Fitting a minibinder to a peptidase S9 domain

An exposed β-strand flanked by helices poses two chemical problems at once. Its backbone offers hydrogen bonds that demand precise geometry, while the helices present nonpolar side chains among charged ones that are costly to strip of water. The target here, a peptidase S9 prolyl oligopeptidase catalytic domain-containing protein from a Planctomycetaceae bacterium, has such a site.

Target sequence: MPRICRLESQEAGFIEALVQEMQQKYRIDSRRVVLHSYSDGCRFSFHLAFKYRSLFRGVAASSEPLRLAPPENRPDLRLQFFLSCGDKDNLHRLVQRTRTRLAAMKFPVVLTTVPGEGHSYPPIPVLDAIARWIDMLDRI

Starting 81-residue minibinder: MLIILDILSDEELSEEDKKKILEMLKVSKKINEEFEAEGSSSSYIILPVIKDGKIIEYKVFGDLSEEEKEKIRKLIEELRK

Computed backbone of the complex, before any changes:
């Protein structure tokens, strides 16, 4: 945990600066910046989303639980979650607990359980669901 | 693996815009499959930037060799055309 947090902090600052530069260069609306990640990459996605609350609108995380205590929800800074996990994945129960924890803290969150799948990158139907979810982020 | 998507805040996403989002997610899936097939556990970030329904830039970062970076760029180019 400490090694991962230190590396993520340095990389997080670089990613923040890069996103801000791209937003200015191309005049991109920050309301739809979404992080998508799978497995170990989800830890970095959760870290970025919670550290830079005004920069990221959503996190689509597959097959990895939130392993840190989430900060208090800020209703004025909308952050939404799309979670997915196979029902044969050893981490599935922990991902279910992540959904419950985020919901209890009033973060909008959905969980898609993929029947019969173990620990694997989400299949095309789940990717299609993520794409539709991203489209819906603008309607709130 | 980490993918950052940035989409203009037009309240109406066209069907073409929705297809572009799905295509980028499929690129992510294919890249993950290639790295798993090679037994790689390298950490990487792909930043596809969408403006006006068009991917205008890809940036690739991470603890990757130049060979790995080039492989990702070729996969992205193939999926765009």
């Amino acid at each position: 945990m400490p090694r991962i947090c230190r590396l993520e902090s340095q990389e997080a600052g670089f990613i923040e600066a890069l996103v801000q530069e791209m937003q200015q260069k191309y005049r991109i609306d920050s309301r739809r910046v979404v992080l998508h990640s799978y497995s170990d990459g989800c830890r970095f996605s959760f870290h970025l989303a919670f550290k830079y609350r005004s920069l990221f609108r959503g996190v689509a995380a597959s097959s990895e639980p939130l392993r840190l205590a989430p900060p208090e929800n800020r209703p004025d800074l909308r952050l939404q979650f799309f979670l997915s996990c196979g029902d044969k994945d050893n981490l599935h129960r922990l991902v279910q607990r992540t959904r419950t924890r985020l919901a209890a803290m009033k973060f909008p969150v959905v969980l898609t359980t993929v029947p019969g799948e173990g620990h694997s990158y989400p299949p095309i139907p789940v990717l299609d669901a993520i794409a539709r979810w991203i489209d819906m982020l603008d309607r709130i | 693996m980490l993918i950052i998507l940035d989409i203009l805040s037009d309240e109406e996403l066209s069907e073409e815009d929705k297809k572009k989002i799905l295509e980028m997610l499929k690129v992510s899936k294919k890249i993950n499959e290639e790295f798993e097939a090679e037994g790689s556990s390298s950490s990487y970030i792909i930043l596809p930037v969408i403006k006006d329904g068009k991917i205008i830039e890809y940036k690739v970062f991470g603890d990757l060799s130049e060979e790995e970076k080039e492989k990702i760029r070729k996969l992205i180019e193939e999926l765009r055309k």

All structures and effects on binding are computed from a model of the interface, and none is measured.

The binder's first strand pairs with target Val34, His36 and Tyr38. Its first helix lies along the target from Tyr121 to Asp135, and its second and third strands cover target residues from Phe14 to Tyr26. Each mutant is made from, and compared with, the best design so far.

Ser28Gly removes a side chain in the binder's first helix that hydrogen-bonds to target Tyr121. The result is a predicted gain, and the change is kept. Glycine only grazes the tyrosine, while binder Ile7 and Ser9 gain hydrogen bonds involving backbone atoms to target Ser30 and Arg32. The binder may settle differently, but the local contacts do not explain the gain.

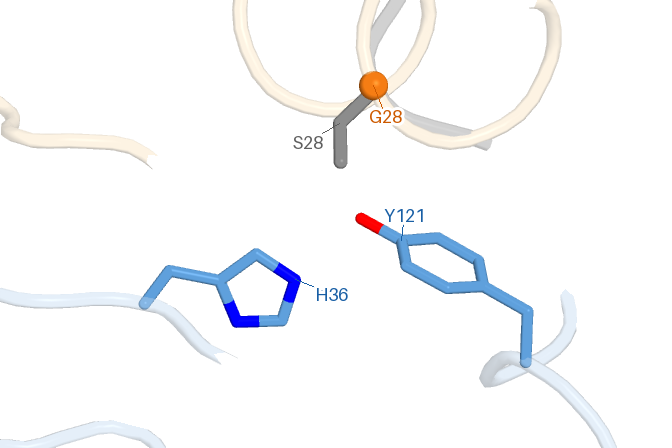
Ser28Gly beside target His36 and Tyr121, with the old side chain gray, the new one orange and target residues blue. Here and below, any dashes link polar atoms that lie close in one sampled model; a bond that most other predictions lack is treated as absent in the text.

Leu22Gln puts an amide in place of a helix leucine that rests against target Leu127 and Asp128. The modelled interface deteriorates sharply. No reliable bound arrangement emerges, probably because a polar group is a poor partner for the target leucine.

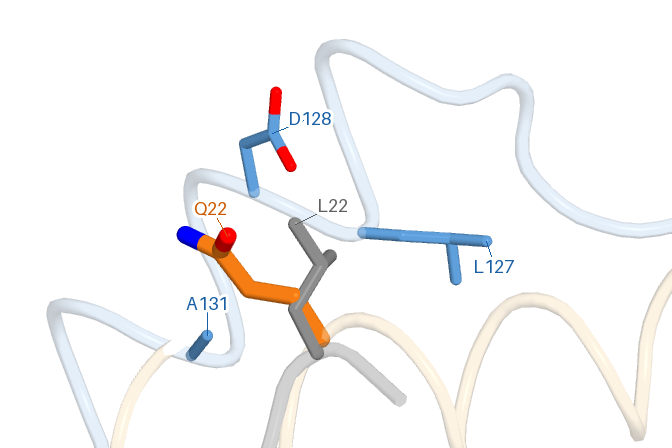
Leu22Gln with target Leu127, Asp128 and Ala131.

The next mutant combines Lys29Glu and Ser42Ala. The helix lysine lies against target Tyr121, Ile124 and Leu127, whereas the loop serine has no lasting contact. A large loss is predicted, and the binder cannot be placed with confidence. Shortening the lysine's hydrocarbon stem and reversing its charge is the likelier cause, although the changes are not tested separately.

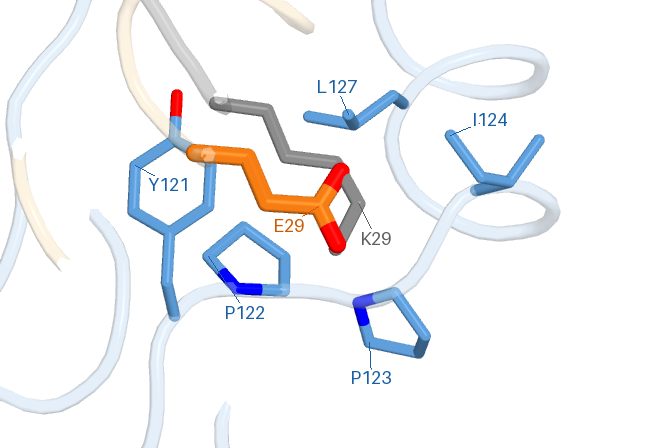
Lys29Glu near target Tyr121, Ile124 and Leu127.

Leu8Ala trims a loop residue touching target Arg27, while Leu22Phe enlarges the one facing target Leu127 and Asp128. This mutant is expected to be a much stronger binder, and both changes carry forward. Ala8 scarcely reaches the arginine, but Phe22 keeps the leucine's partners and adds target Ile124 and Ala131. Elsewhere, binder Glu57 gains contacts with target Met22, Lys25 and Tyr26. Broader nonpolar coverage by the ring plausibly helps, though the gain belongs to the pair.

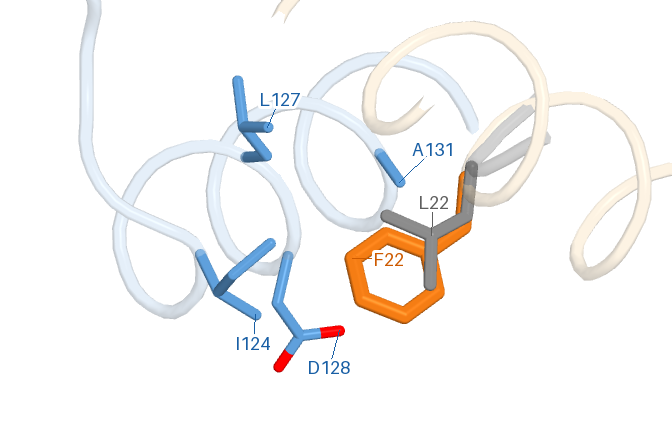
Leu22Phe with target Ile124, Leu127, Asp128 and Ala131.

Ile7Pro and Glu57Gly alter separate binder strands. Ile7 hydrogen-bonds to target Arg27 and pairs with the backbone of Arg32; Glu57 touches target Met22, forms a salt bridge with Lys25 and hydrogen-bonds to Tyr26. Together the changes are expected to reduce affinity greatly. Pro7 makes only glancing contacts, Gly57 has no steady partner, and binder Met1 loses target Tyr38 and Tyr121. Either change could be responsible, since proline lacks a backbone NH and glycine lacks a side chain.

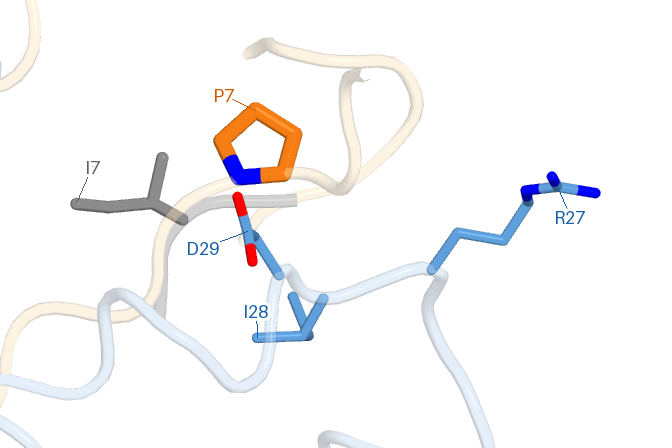
Ile7Pro near target Arg27, Ile28 and Asp29, with the old binder superimposed on the new pose.

Leu5Gln changes a residue paired with the backbone of target Val34, and Glu57Lys reverses the charge facing target Lys25. The predicted loss is large. Lys57 still touches target Met22 and Tyr26 but forms no salt bridge, and Gln5 moves onto target Ile28 and Val33. Binder Leu2 now pairs with target His36, suggesting that the strand has slipped out of register.

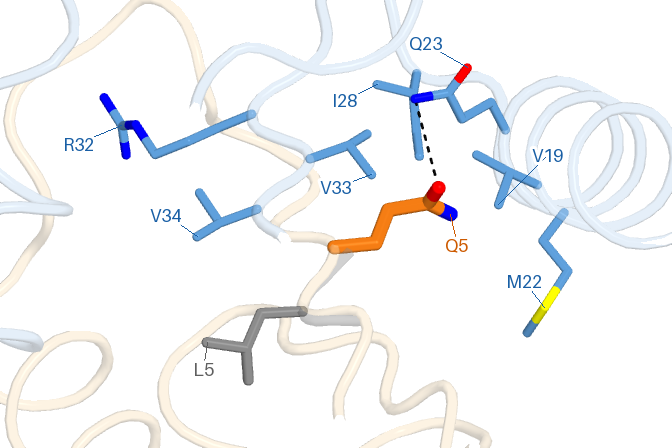
Leu5Gln among target residues including Ile28, Val33 and Val34.

Ile3Trp enlarges a strand residue that pairs with and leans on target His36, while Glu11His alters a loop residue hydrogen-bonded to target Arg32. A weaker binder is expected. Both positions keep these interactions, and although binder Ile7 loses its packing against target Arg32, the contacts offer no clear explanation.

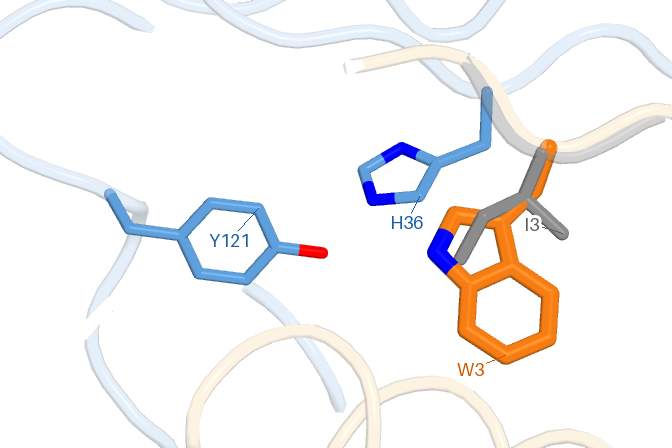
Ile3Trp beside target His36 and Tyr121.

Ile3Leu and Ile7Asp replace the strand residues paired with target His36 and Arg32, respectively. The modelled interface deteriorates greatly. Both pairings vanish: Leu3 meets target Leu35 and Phe56 instead, and Asp7 only brushes the target loop at Arg27 to Asp29. β-branched isoleucine favors an extended backbone, so the replacements may destabilize the strand.

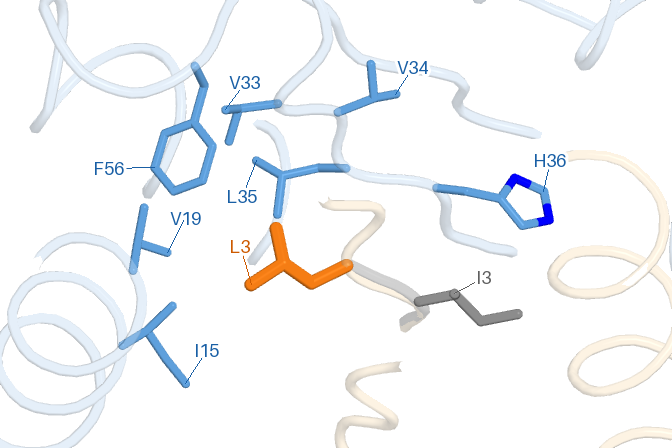
Ile3Leu among target residues including Leu35, His36 and Phe56.

In the binder helix, Ile21Phe enlarges a residue touching target Ala131 and Ile134, and Leu25Val shortens one nestled among target His36, Leu127, Ile130 and Ala131. Predicted affinity falls steeply. The binder docks differently, with Phe21 against target Tyr121 and Val25 lacking a steady partner. The original side chains probably fit this surface better.

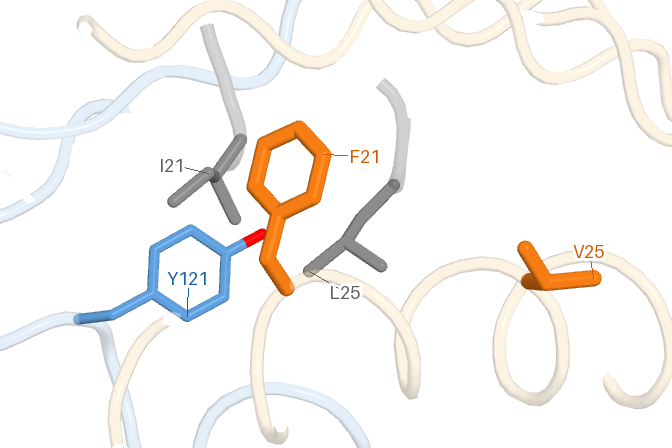
Leu25Val and Ile21Phe with target Tyr121, the old binder overlaid on the new pose.

Leu25Val next comes with Phe61Trp, which changes a third-strand ring lying on target Phe14 and Leu18. A much weaker binder is expected, and no dependable complex is found. The shared valine is a suspect, being shorter than leucine and less suited to a helix, but neither mutant isolates it.

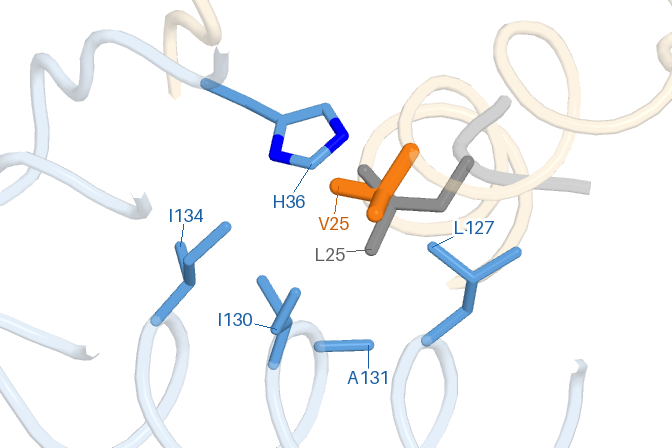
Leu25Val with target His36, Leu127, Ile130, Ala131 and Ile134.

Lys59Arg exchanges positive side chains where the third strand touches target Leu18. Predicted affinity is essentially unchanged, so lysine stays. Arginine makes the same contact, presumably because either hydrocarbon stem can cover the leucine.

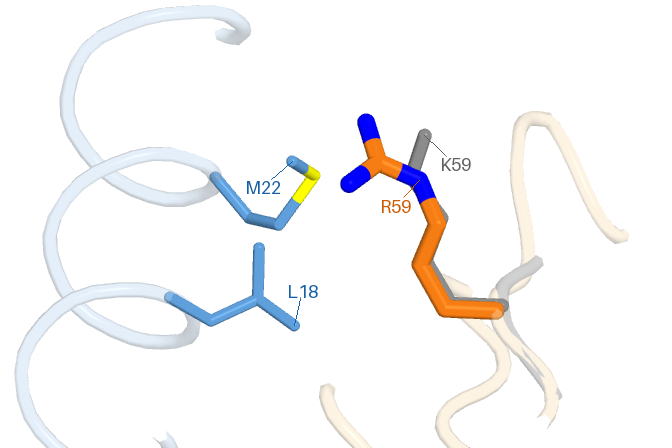
Lys59Arg beside target Leu18 and Met22.

Ser9Thr adds a methyl group to a loop residue that skims target Ser30 and Arg32. The modelled interface is about as good as before, and the change is not kept. Thr9 gains a backbone hydrogen bond with target Arg32, and binder Asp63 forms a salt bridge with target Arg3. Competition from water may leave these bonds worth little.

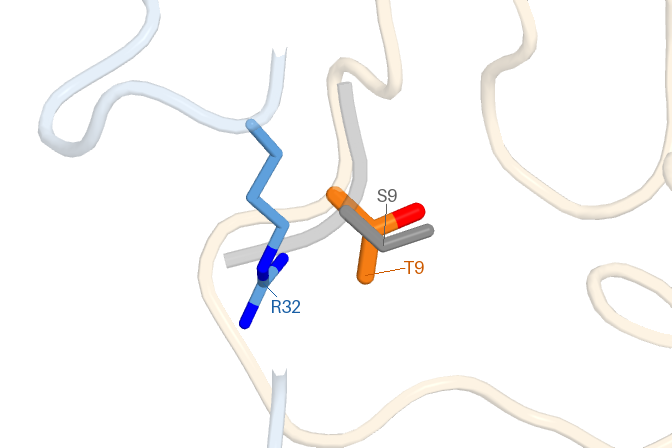
Ser9Thr beside target Arg32.

Lys29Trp puts a bulky ring where the helix meets target Tyr121, Ile124 and Leu127. It is expected to reduce affinity severely. The binder shifts, Trp29 finds no lasting contact, and binder Ile7 loses its pairing with target Arg32. A slender, flexible chain apparently fits where a rigid indole cannot.

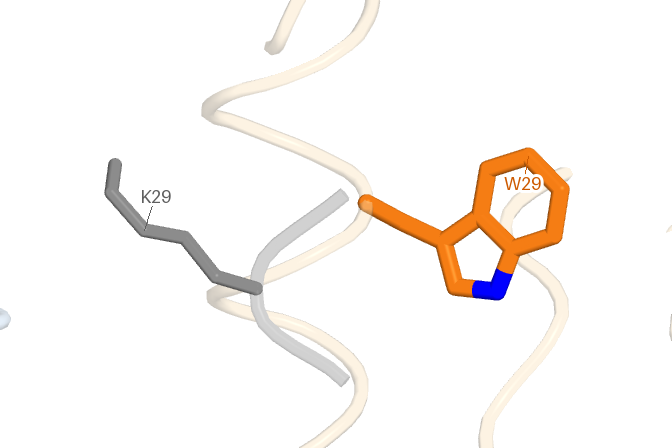
Lys29Trp, with the old binder superimposed on the new pose.

Lys18Phe replaces the helix residue that forms a salt bridge with target Asp135, and Lys29Ala truncates the one against target Tyr121, Ile124 and Leu127. The pair brings a large predicted loss. Phe18 touches target Ala131 and Arg132, while Ala29 retains only the tyrosine. The missing charge pair and reduced packing may both contribute.

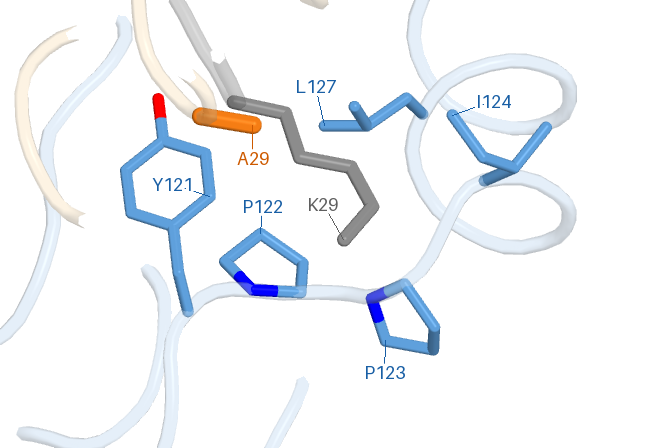
Lys29Ala near target Tyr121, Ile124 and Leu127.

Met1Phe and Leu5Gln alter strand residues paired with target Tyr38 and Val34; the methionine also touches target Tyr121. The modelled interface becomes far poorer. The binder shifts and both new residues make only marginal contact. Both mutants containing Gln5 lose the pairing at that position, which implicates glutamine without clearing phenylalanine.

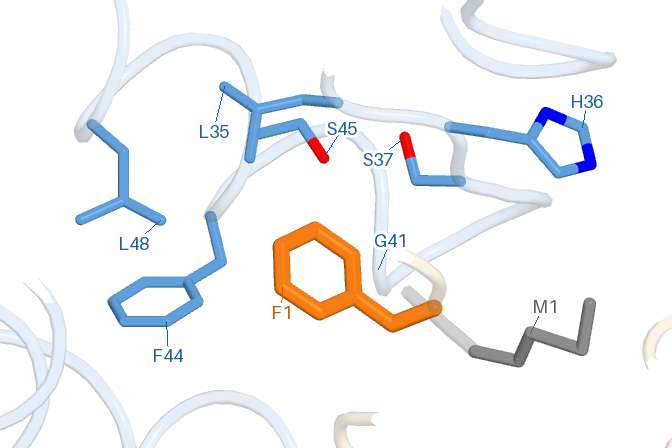
Met1Phe among target residues including His36, Ser37 and Gly41.

Leu25Ile moves the branch point of the side chain facing target His36, Leu127, Ile130 and Ala131, while Phe61Tyr adds a hydroxyl beside target Phe14 and Leu18. Affinity is expected to drop greatly, and the binder's placement becomes uncertain. Binder position 25 may tolerate β-branching poorly, although an accompanying change again clouds the inference.

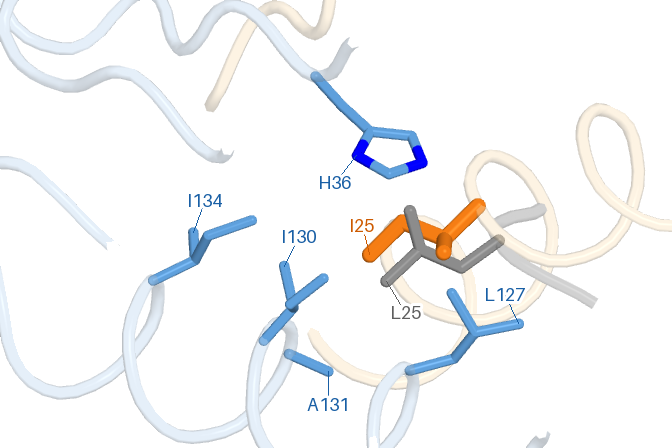
Leu25Ile with target His36, Leu127, Ile130, Ala131 and Ile134.

Asp6Phe and Lys18Arg change residues that form salt bridges with target Arg27 and Asp135, respectively. The modelled interface improves, and both are kept. Phe6 lies against target Val19, Met22, Ile28 and Val33. Arg18 bridges to target Asp128 and touches Ala131 and Arg132, despite the latter's like charge. Covering the nonpolar cluster plausibly outweighs the aspartate's lost bridge, but the two contributions cannot be separated.

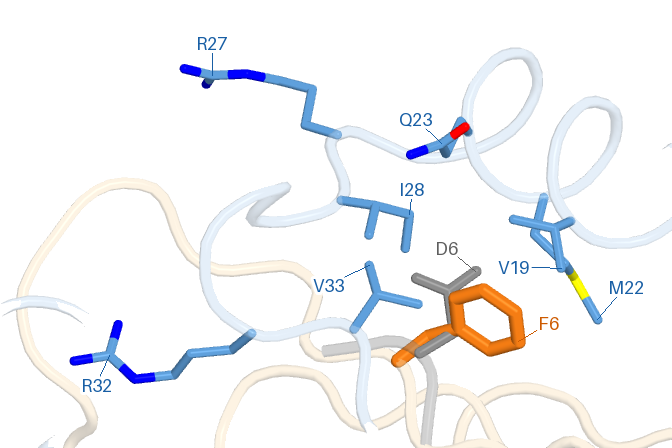
Asp6Phe among target residues including Val19, Met22, Arg27, Ile28 and Val33.

The best design overall carries Asp6Phe, Leu8Ala, Lys18Arg, Leu22Phe and Ser28Gly, and is expected to be a much stronger binder than the starting design.

Final sequence: MLIILFIASDEELSEEDRKKIFEMLKVGKKINEEFEAEGSSSSYIILPVIKDGKIIEYKVFGDLSEEEKEKIRKLIEELRK

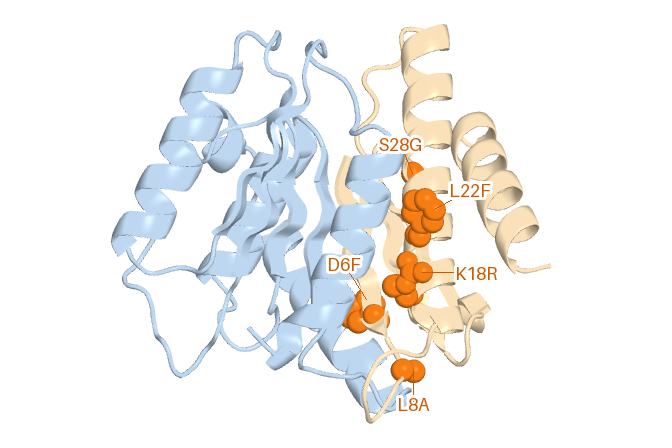
The final complex, with the target pale blue, the binder pale orange and side chains that differ from the start as orange spheres.

Against this target, the predictions favor a binder strand held in register, with Met1, Ile3 and Leu5 paired to target Tyr38, His36 and Val34, and isoleucine retained at position 7. They favor designs with phenylalanine at binder position 6, over the cluster around target Val19 and Val33, and at position 22, beside target Ile124 and Leu127. The rest of the binder helix fares best with a positive side chain at 18, isoleucine at 21, leucine at 25, glycine at 28 and a long, flexible lysine at 29. On the third strand, the favored designs keep Glu57 facing target Lys25 and Tyr26, and Phe61 over target Phe14 and Leu18, while position 59 accepts lysine or arginine.

The clearest things to avoid in the binder are polar glutamine at 22 and bulky tryptophan at 29. With less certainty, because the changes come in pairs, the predictions also disfavor proline or polar replacements at strand positions 7 and 5, respectively, along with aspartate at 7, β-branching at 25, shorter side chains at 29 and loss of the negative charge at 57.